Interviewer: The antibody Fv covers a patch of loops and neighboring helices on YtxJ, a bacillithiol system protein from Bacteroidota.

The target sequence is: MNWKNITSVTQLDDIIADNQVHAIFKHSTRCPVSSMAKRSLEFNEDLLPEGASIFYLDLIAHRDVSNAIAEKWNIRHESPQVLVIKGTEALYNASHENIDMADIAKFFSS

The starting Fv is: VH: QVQLQESGPGLVKPSQTLSLTCSFSGFSLSTPGSELGWIRQPSGKGLEWLAHIYWIDVKTYNPSLKSRLTISKDTSKNQVSLKITSVTAADTAVYFCAHGNVDEPEDIYWGQGTLVTVSS VL: DIQMTQSTSSLSASVGDRVTITCRASQSIYNNLNWYQQKPGKAVKLLIYYASSLQSGVPSRFSGSGSGTDYTLTISSLQQEDFATYFCQQAKIIPWTFGQGTKLEIK

Computed backbone of the complex, before any changes:
């Protein structure tokens, strides 16, 4: 799986300005539920179009970025959580056991 | 106000099963991210993590002890239990329960501990 | 498993002293490190989380530093209530593991 790390709030501004469909996965390194979700996404990476990537946030290391995501897209924080966004619009989110690559991949198909 | 209180038998004979209960208030183990774990400290020794249970009933165990450990929760009573089978003198320790949240690294609260002695 | 080592099991110090306690991990833990204070008969108290973040209500004389495998707890001016045992704990990967503790005693 090719993860794109988010480590700063300014990277969120770049993602918004890009105005393309992106997925952001918020991961807690202290949570086995989050580790299971991460492995499930990695196992199903073939459901994404070739060259597609998911943004990765270590929310323990970057609490400021996690808070900014909730504010910028107006989605209540949960962990693990995936958001699918375009610009400032939140297209989809799922948390915990509901995180499924098949649902996420639908937003990348054309 | 978060409070945790451990209770146990005080004295257990070798080969028996040790049962411990953590009773808590000020939080719910059903809240997303909530976790509760057991840690022990033998006299004059360091701390050893035993097990955790999570808000979605996922359980994790120290691999060196996994075959002997069972953690469970009763959310209606705000209690978490730990059982340790086939105890020996090596299981004599102060047993602590601790609460945290997997998203909030600062949310860590410990009970005062309860002493369990394994002796004939 | 990640082993945590506190090379000093006991320190003697006086009120007003600057004290440092070290902790080494057997592999990189990327600042996933907590410091705890333990006093007899009391609940264990979190002092520092994520290597350097001060827990709410903990006096500013406590600080944490380090990275990679090497971490330090510092008490800048020791007070009477600071005599206790201090533990580090890695929070990177299960099983969660602790240093053996450093007991801080009155000189």
């Amino acid at each position: 799986m090719n993860w794109k790390n988010i480590t700063s709030v300014t990277q969120l501004d770049d993602i918004i300005a890009d105005n393309q469909v992106h997925a952001i996965f918020k991961h807690s390194t202290r949570c086995p539920v989050s580790s299971m979700a991460k492995r499930s996404l990695e196992f199903n990476e073939d459901l994404l179009p070739e060259g597609a990537s998911i943004f990765y946030l270590d929310l323990i290391a970057h609490r400021d970025v996690s808070n900014a995501i909730a504010e910028k897209w107006n989605i209540r924080h949960e962990s693990p959580q995936v958001l699918v966004i375009k610009g400032t619009e939140a297209l989809y989110n799922a948390s915990h056991e509901n995180i499924d690559m098949a649902d996420i991949a639908k937003f990348f198909s054309s | 106000q978060v409070q945790l209180q451990e209770s146990g038998p005080g004295l257990v004979k070798p080969s028996q099963t040790l049962s411990l209960t953590c009773s808590f208030s000020g939080f719910s183990l059903s809240t997303p991210g909530s976790e509760l774990g057991w840690i022990r400290q033998p006299s004059g020794k360091g701390l050893e993590w035993l097990a955790h249970i999570y808000w979605i009933d996922v359980k994790t165990y120290n691999p060196s002890l996994k075959s002997r450990l069972t953690i469970s929760k009763d959310t209606s009573k705000n209690q978490v239990s730990l059982k340790i089978t086939s105890v020996t003198a090596a299981d004599t320790a102060v047993y602590f329960c601790a609460h945290g949240n997997v998203d909030e690294p600062e949310d860590i609260y410990w009970g005062q501990g309860t002493l369990v002695t394994v002796s004939s | 498993d990640i082993q945590m080592t506190q090379s000093t099991s006991s320190l003697s110090a006086s009120v007003g002293d600057r004290v440092t306690i070290t902790c080494r991990a057997s592999q990189s833990i990327y600042n996933n490190l907590n410091w705890y204070q333990q006093k007899p008969g009391k609940a264990v108290k979190l002092l520092i989380y994520y290597a350097s973040s001060l827990q709410s209500g903990v006096p500013s004389r406590f600080s944490g530093s380090g990275s990679g495998t090497d971490y330090t707890l510092t008490i800048s001016s020791l007070q009477q209530e600071d005599f206790a045992t201090y533990f580090c704990q890695q929070a990177k990967i299960i099983p969660w593991t602790f240093g053996q503790g450093t007991k801080l005693e009155i000189k």

How do they meet?

Designer: VH lies over target P32, V33 and H96, while VL covers target R30, I60 and A61. Numbering runs sequentially along each chain. All structures and changes in binding here are computed, not measured. Each mutant is compared with the template, the best design so far.

Interviewer: What does VH Y54Q do in CDR-H2?

Designer: It is predicted to be very harmful. The tyrosine rests against P32 in a target helix, whereas the mutant cannot be placed reliably. Aromatic rings stack well on proline, and a flexible amide is probably a poor substitute.

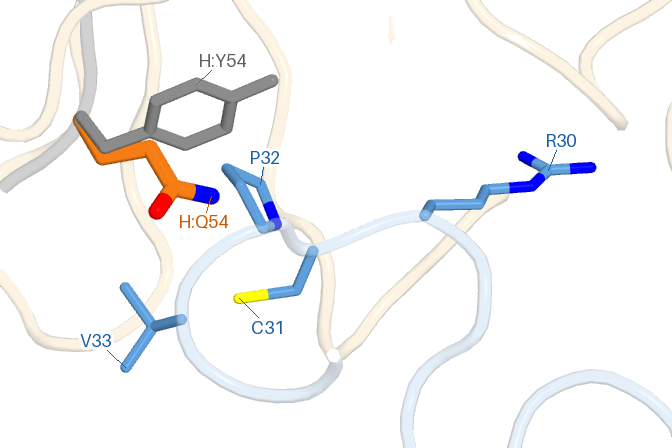
VH Y54Q overlaid on the template's pose, with the old side chain gray, the new one orange and target R30, C31, P32 and V33 blue. Here and below, any dashes link polar atoms that lie close in one sampled model; the discussion ignores those that don't recur across predictions.

Interviewer: And VH D103E with VH E106K, in CDR-H3?

Designer: The pair is computed to be unfavorable. In the template, VH D103 hydrogen-bonds to target H77, and VH E106 forms a salt bridge with target R63. The mutant's placement is uncertain. Lysine might repel that arginine, but either mutation could be responsible.

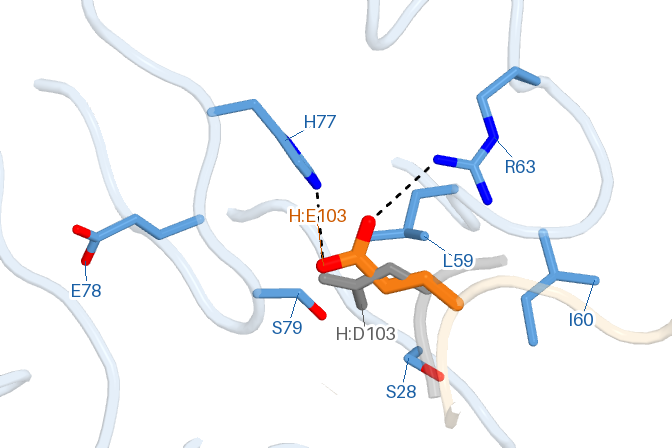
VH D103E with target R63, H77, E78 and S79.

Interviewer: What about VH D103S alone?

Designer: That is predicted to be strongly harmful. No dependable arrangement replaces the one bonded to target H77. Serine can form hydrogen bonds, but it may lack the necessary reach or charge.

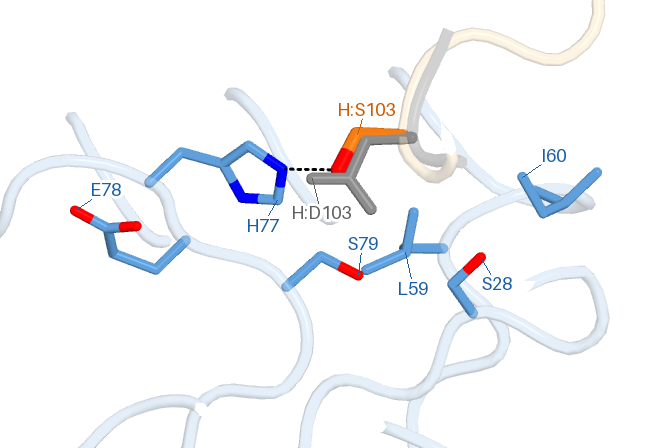
VH D103S near target S28, H77, E78 and S79.

Interviewer: How does VH D103R fare?

Designer: It too is computed to be highly unfavorable, and its contacts are unresolved. With both a small neutral residue and a long positive one faring badly, I infer that the site near target H77 prefers a compact acid.

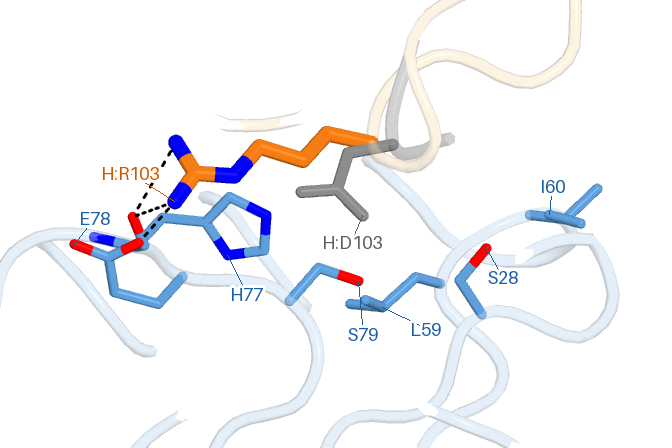
VH D103R beside target I60, H77, E78 and S79.

Interviewer: Back in CDR-H2, what about VH Y54I?

Designer: Isoleucine is predicted to be harmful, though less so than glutamine. The complex is again uncertain. A hydrophobic side chain may partly suit target P32, but a branched one lacks tyrosine's flat face.

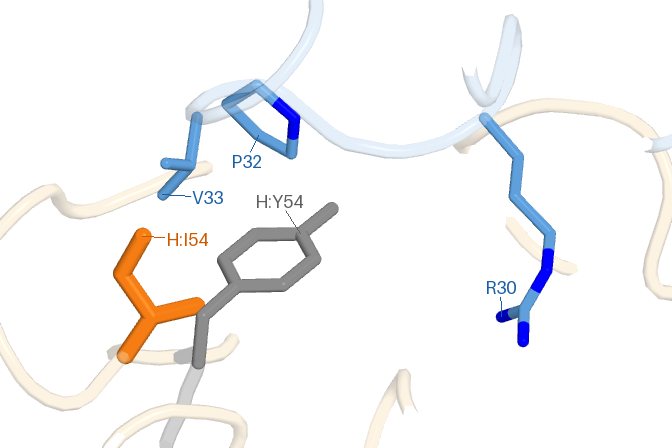
VH Y54I with target R30, P32 and V33.

Interviewer: Suppose VH W55D is combined with VL A91Q, in CDR-L3?

Designer: Together they are computed to be very unfavorable, so the starting design remains the template. The tryptophan covers target V33 and H96, and the alanine sits against target R30, but the mutant has no trustworthy pose. Lost aromatic surface and crowding by glutamine are both plausible causes.

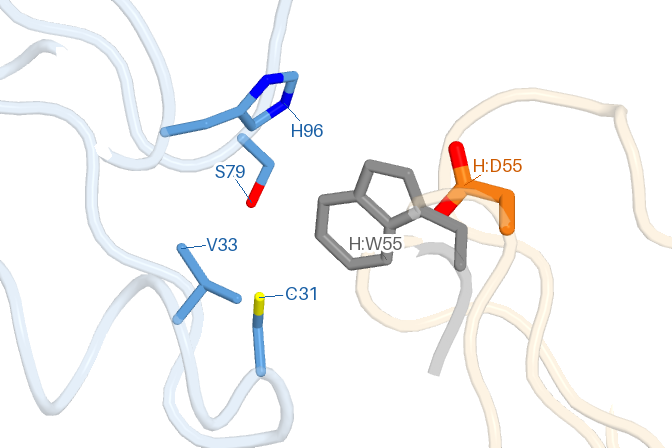
VH W55D with target C31, V33, S79 and H96.

Interviewer: What happens with VL Y50G, in CDR-L2?

Designer: It is predicted to be helpful, and this mutant becomes the template. Tyrosine leans on target I60 and A61, while glycine makes no lasting contact, so the local contacts do not explain the gain. Removing the ring may let the Fv settle differently.

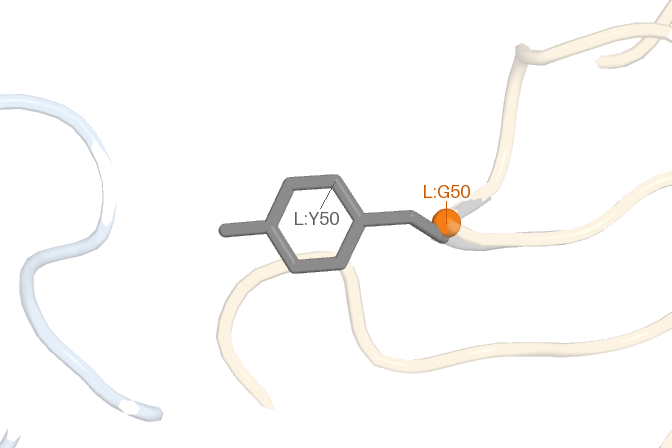
VL Y50G, with the earlier binder overlaid on the new pose.

Interviewer: And VH W55N, in CDR-H2?

Designer: This mutation is predicted to be severely harmful. The tryptophan now spans target V33, H96 and E97 and hydrogen-bonds to E97, which asparagine only grazes. VH P32 gains contact with target H96, and VH E35 a salt bridge to target R30, but these apparently cannot replace the broad ring.

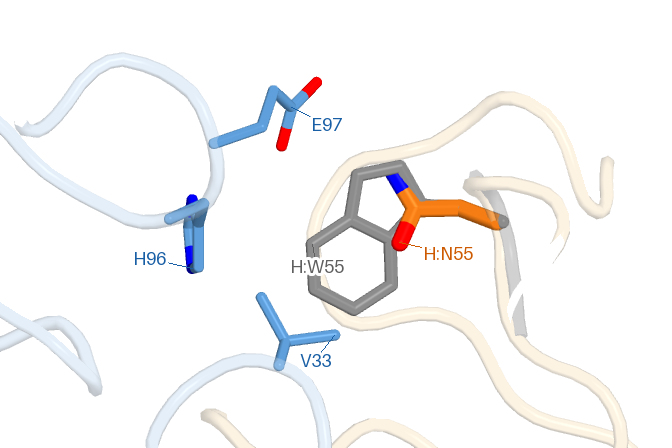
VH W55N beside target V33, H96 and E97.

Interviewer: How about VL A91D with VL I94F, both in CDR-L3?

Designer: The combination is computed to be unfavorable. Aspartate lies against target R30 and forms a salt bridge with it, while its backbone hydrogen bond moves from R30 to target T29. Phenylalanine loses isoleucine's faint contact with target R30 and P32, and VL N32 loses its hydrogen bond to the target I60 backbone. A new charge pair need not outweigh such losses.

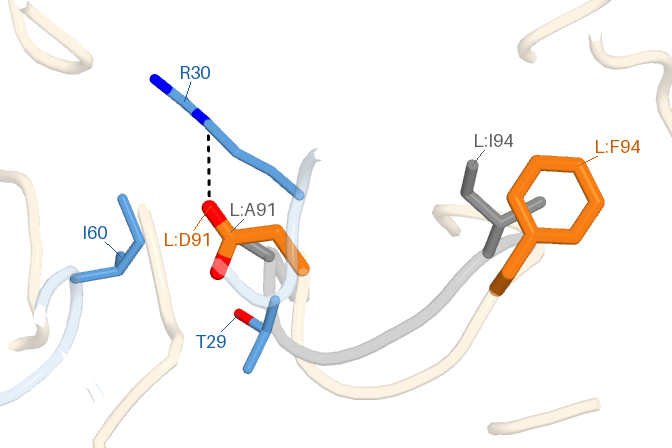
VL A91D and I94F near target T29, R30 and I60, with the earlier binder overlaid on the new pose.

Interviewer: And VL Y30A, in CDR-L1, with VL A91F?

Designer: These are predicted to be harmful together. Alanine only brushes target D58 and A61, where tyrosine rests on A61. Phenylalanine meets target R30 and I60 but gives up the backbone bond to R30. Target I60 also loses its contacts with VL N32 and K92, which may contribute, though neither mutation is isolated.

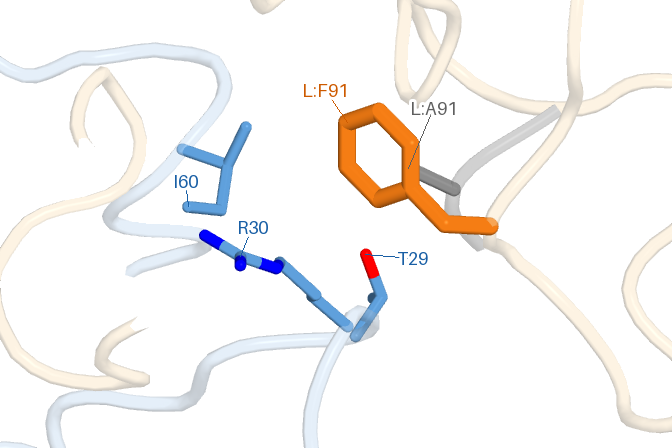
VL A91F near target T29, R30 and I60, with the earlier binder overlaid on the new pose.

Interviewer: What does VL K92Y do in CDR-L3?

Designer: It is computed to be favorable and joins the template. Tyrosine keeps lysine's backbone bond to target T29 and its contact with I60, adds packing against T29 and A61, and hydrogen-bonds to target D58. A ring tipped with a hydroxyl seems suited to this partly polar patch. Meanwhile, target R30 gains a salt bridge with VH E35 and loses its bond to the VL A91 backbone.

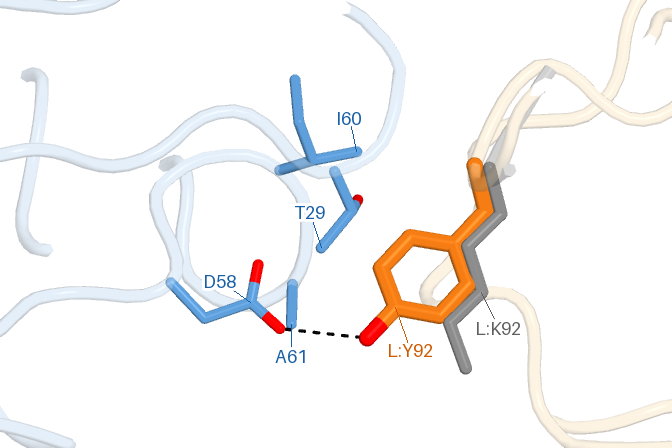
VL K92Y with target T29, D58, I60 and A61.

Interviewer: What if that position becomes leucine, VL Y92L?

Designer: Leucine is predicted to be harmful. It keeps only the backbone bond to target T29 and the contact with I60, much like lysine. Target R30 regains VL A91 but loses VH E35 and VL I94. Hydrophobic bulk alone appears insufficient.

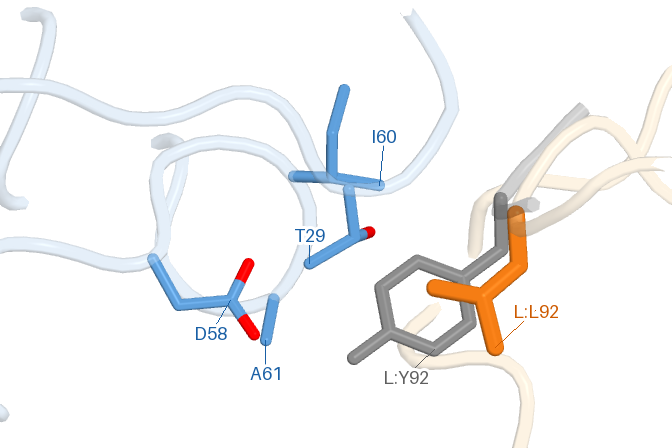
VL Y92L with target T29, D58, I60 and A61.

Interviewer: And VL Y30L, in CDR-L1?

Designer: That is computed to be unfavorable. Leucine still touches target A61, but VL Y92 loses its hydrogen bonds to target T29 and D58 and its packing against T29. The ring of VL Y30 may help position that other tyrosine.

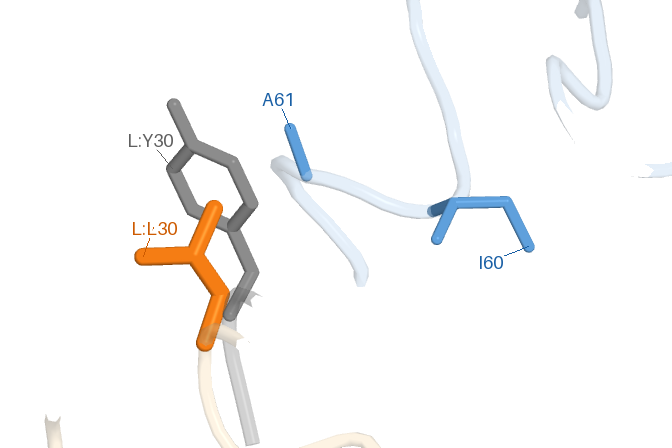
VL Y30L beside target I60 and A61.

Interviewer: In CDR-H3, what comes of VH D103T?

Designer: Threonine is predicted to be harmful. In this template, aspartate hydrogen-bonds to target H96 and the S79 backbone, despite lying against the negatively charged target E78. Threonine merely skims these residues and H77, again suggesting that the short carboxylate matters.

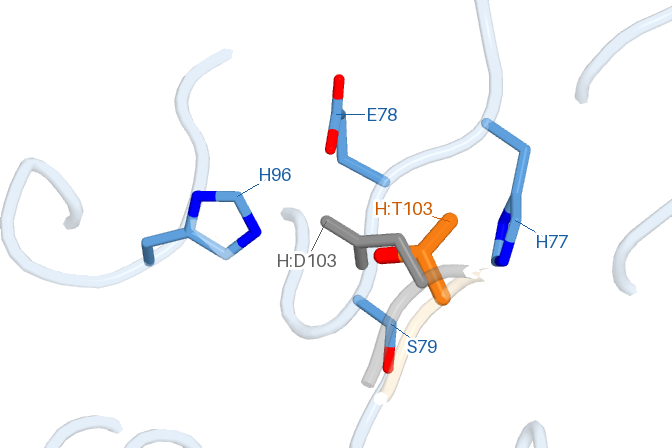
VH D103T with target H77, E78, S79 and H96.

Interviewer: What about VL I93G with VL P95E, in CDR-L3?

Designer: The pair is predicted to be helpful, and both are kept. Before and after, VL position 93 hardly reaches target T29 and R30, and position 95 has no stable contact. However, VL Y92 gains a hydrogen bond between its backbone and that of target R30. Adding glycine and removing proline may let the loop adjust, though neither can be credited alone.

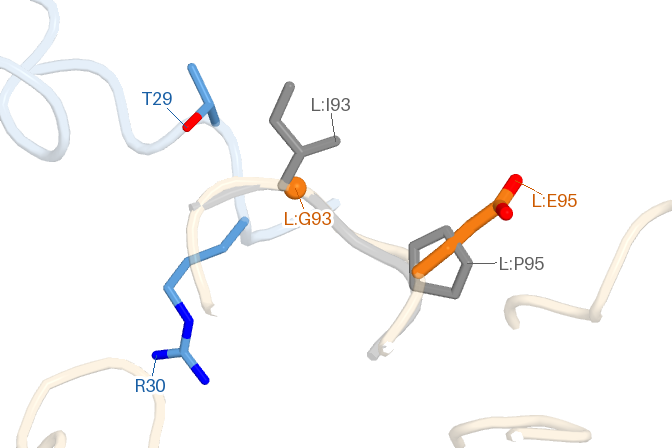
VL I93G and P95E near target T29 and R30.

Interviewer: Which design is best overall?

Designer: The one carrying VL Y50G, K92Y, I93G and P95E, with VH unchanged. It is predicted to bind far better than the start, with a confidently modelled interface.

Its sequence is: VH: QVQLQESGPGLVKPSQTLSLTCSFSGFSLSTPGSELGWIRQPSGKGLEWLAHIYWIDVKTYNPSLKSRLTISKDTSKNQVSLKITSVTAADTAVYFCAHGNVDEPEDIYWGQGTLVTVSS VL: DIQMTQSTSSLSASVGDRVTITCRASQSIYNNLNWYQQKPGKAVKLLIYGASSLQSGVPSRFSGSGSGTDYTLTISSLQQEDFATYFCQQAYGIEWTFGQGTKLEIK

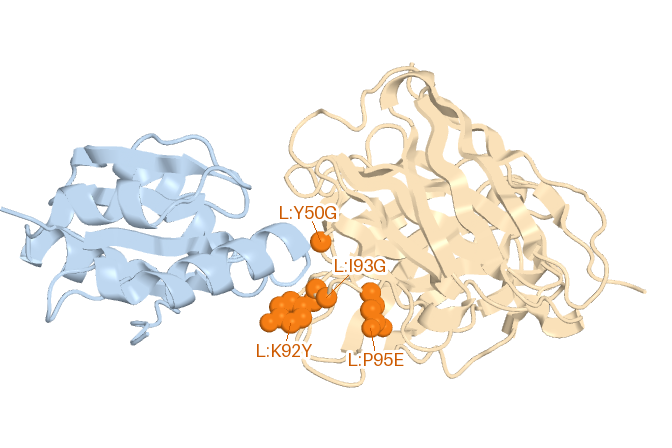
The whole final complex, with the target pale blue, the binder pale orange and side chains that differ from the start as orange spheres.

Interviewer: What does this target want from a binder?

Designer: The predictions favor aromatic rings at VH Y54 over target P32 and at VH W55 across target V33, H96 and E97. They favor aspartate at VH 103, bonding to target S79 and H96, and tyrosines at VL 92 and 30 around target T29, D58, I60 and A61. In the final model, VH E35 also pairs with target R30, and VL N32 bonds to target I60 and R63, though neither position is varied.

Glycine is preferred to tyrosine at VL 50, and VL G93 with E95 seems to suit the loop. The predictions argue against replacing the key rings with polar or aliphatic side chains, or exchanging VH D103. Larger residues at VL 91 also call for caution, although they appear only alongside other mutations.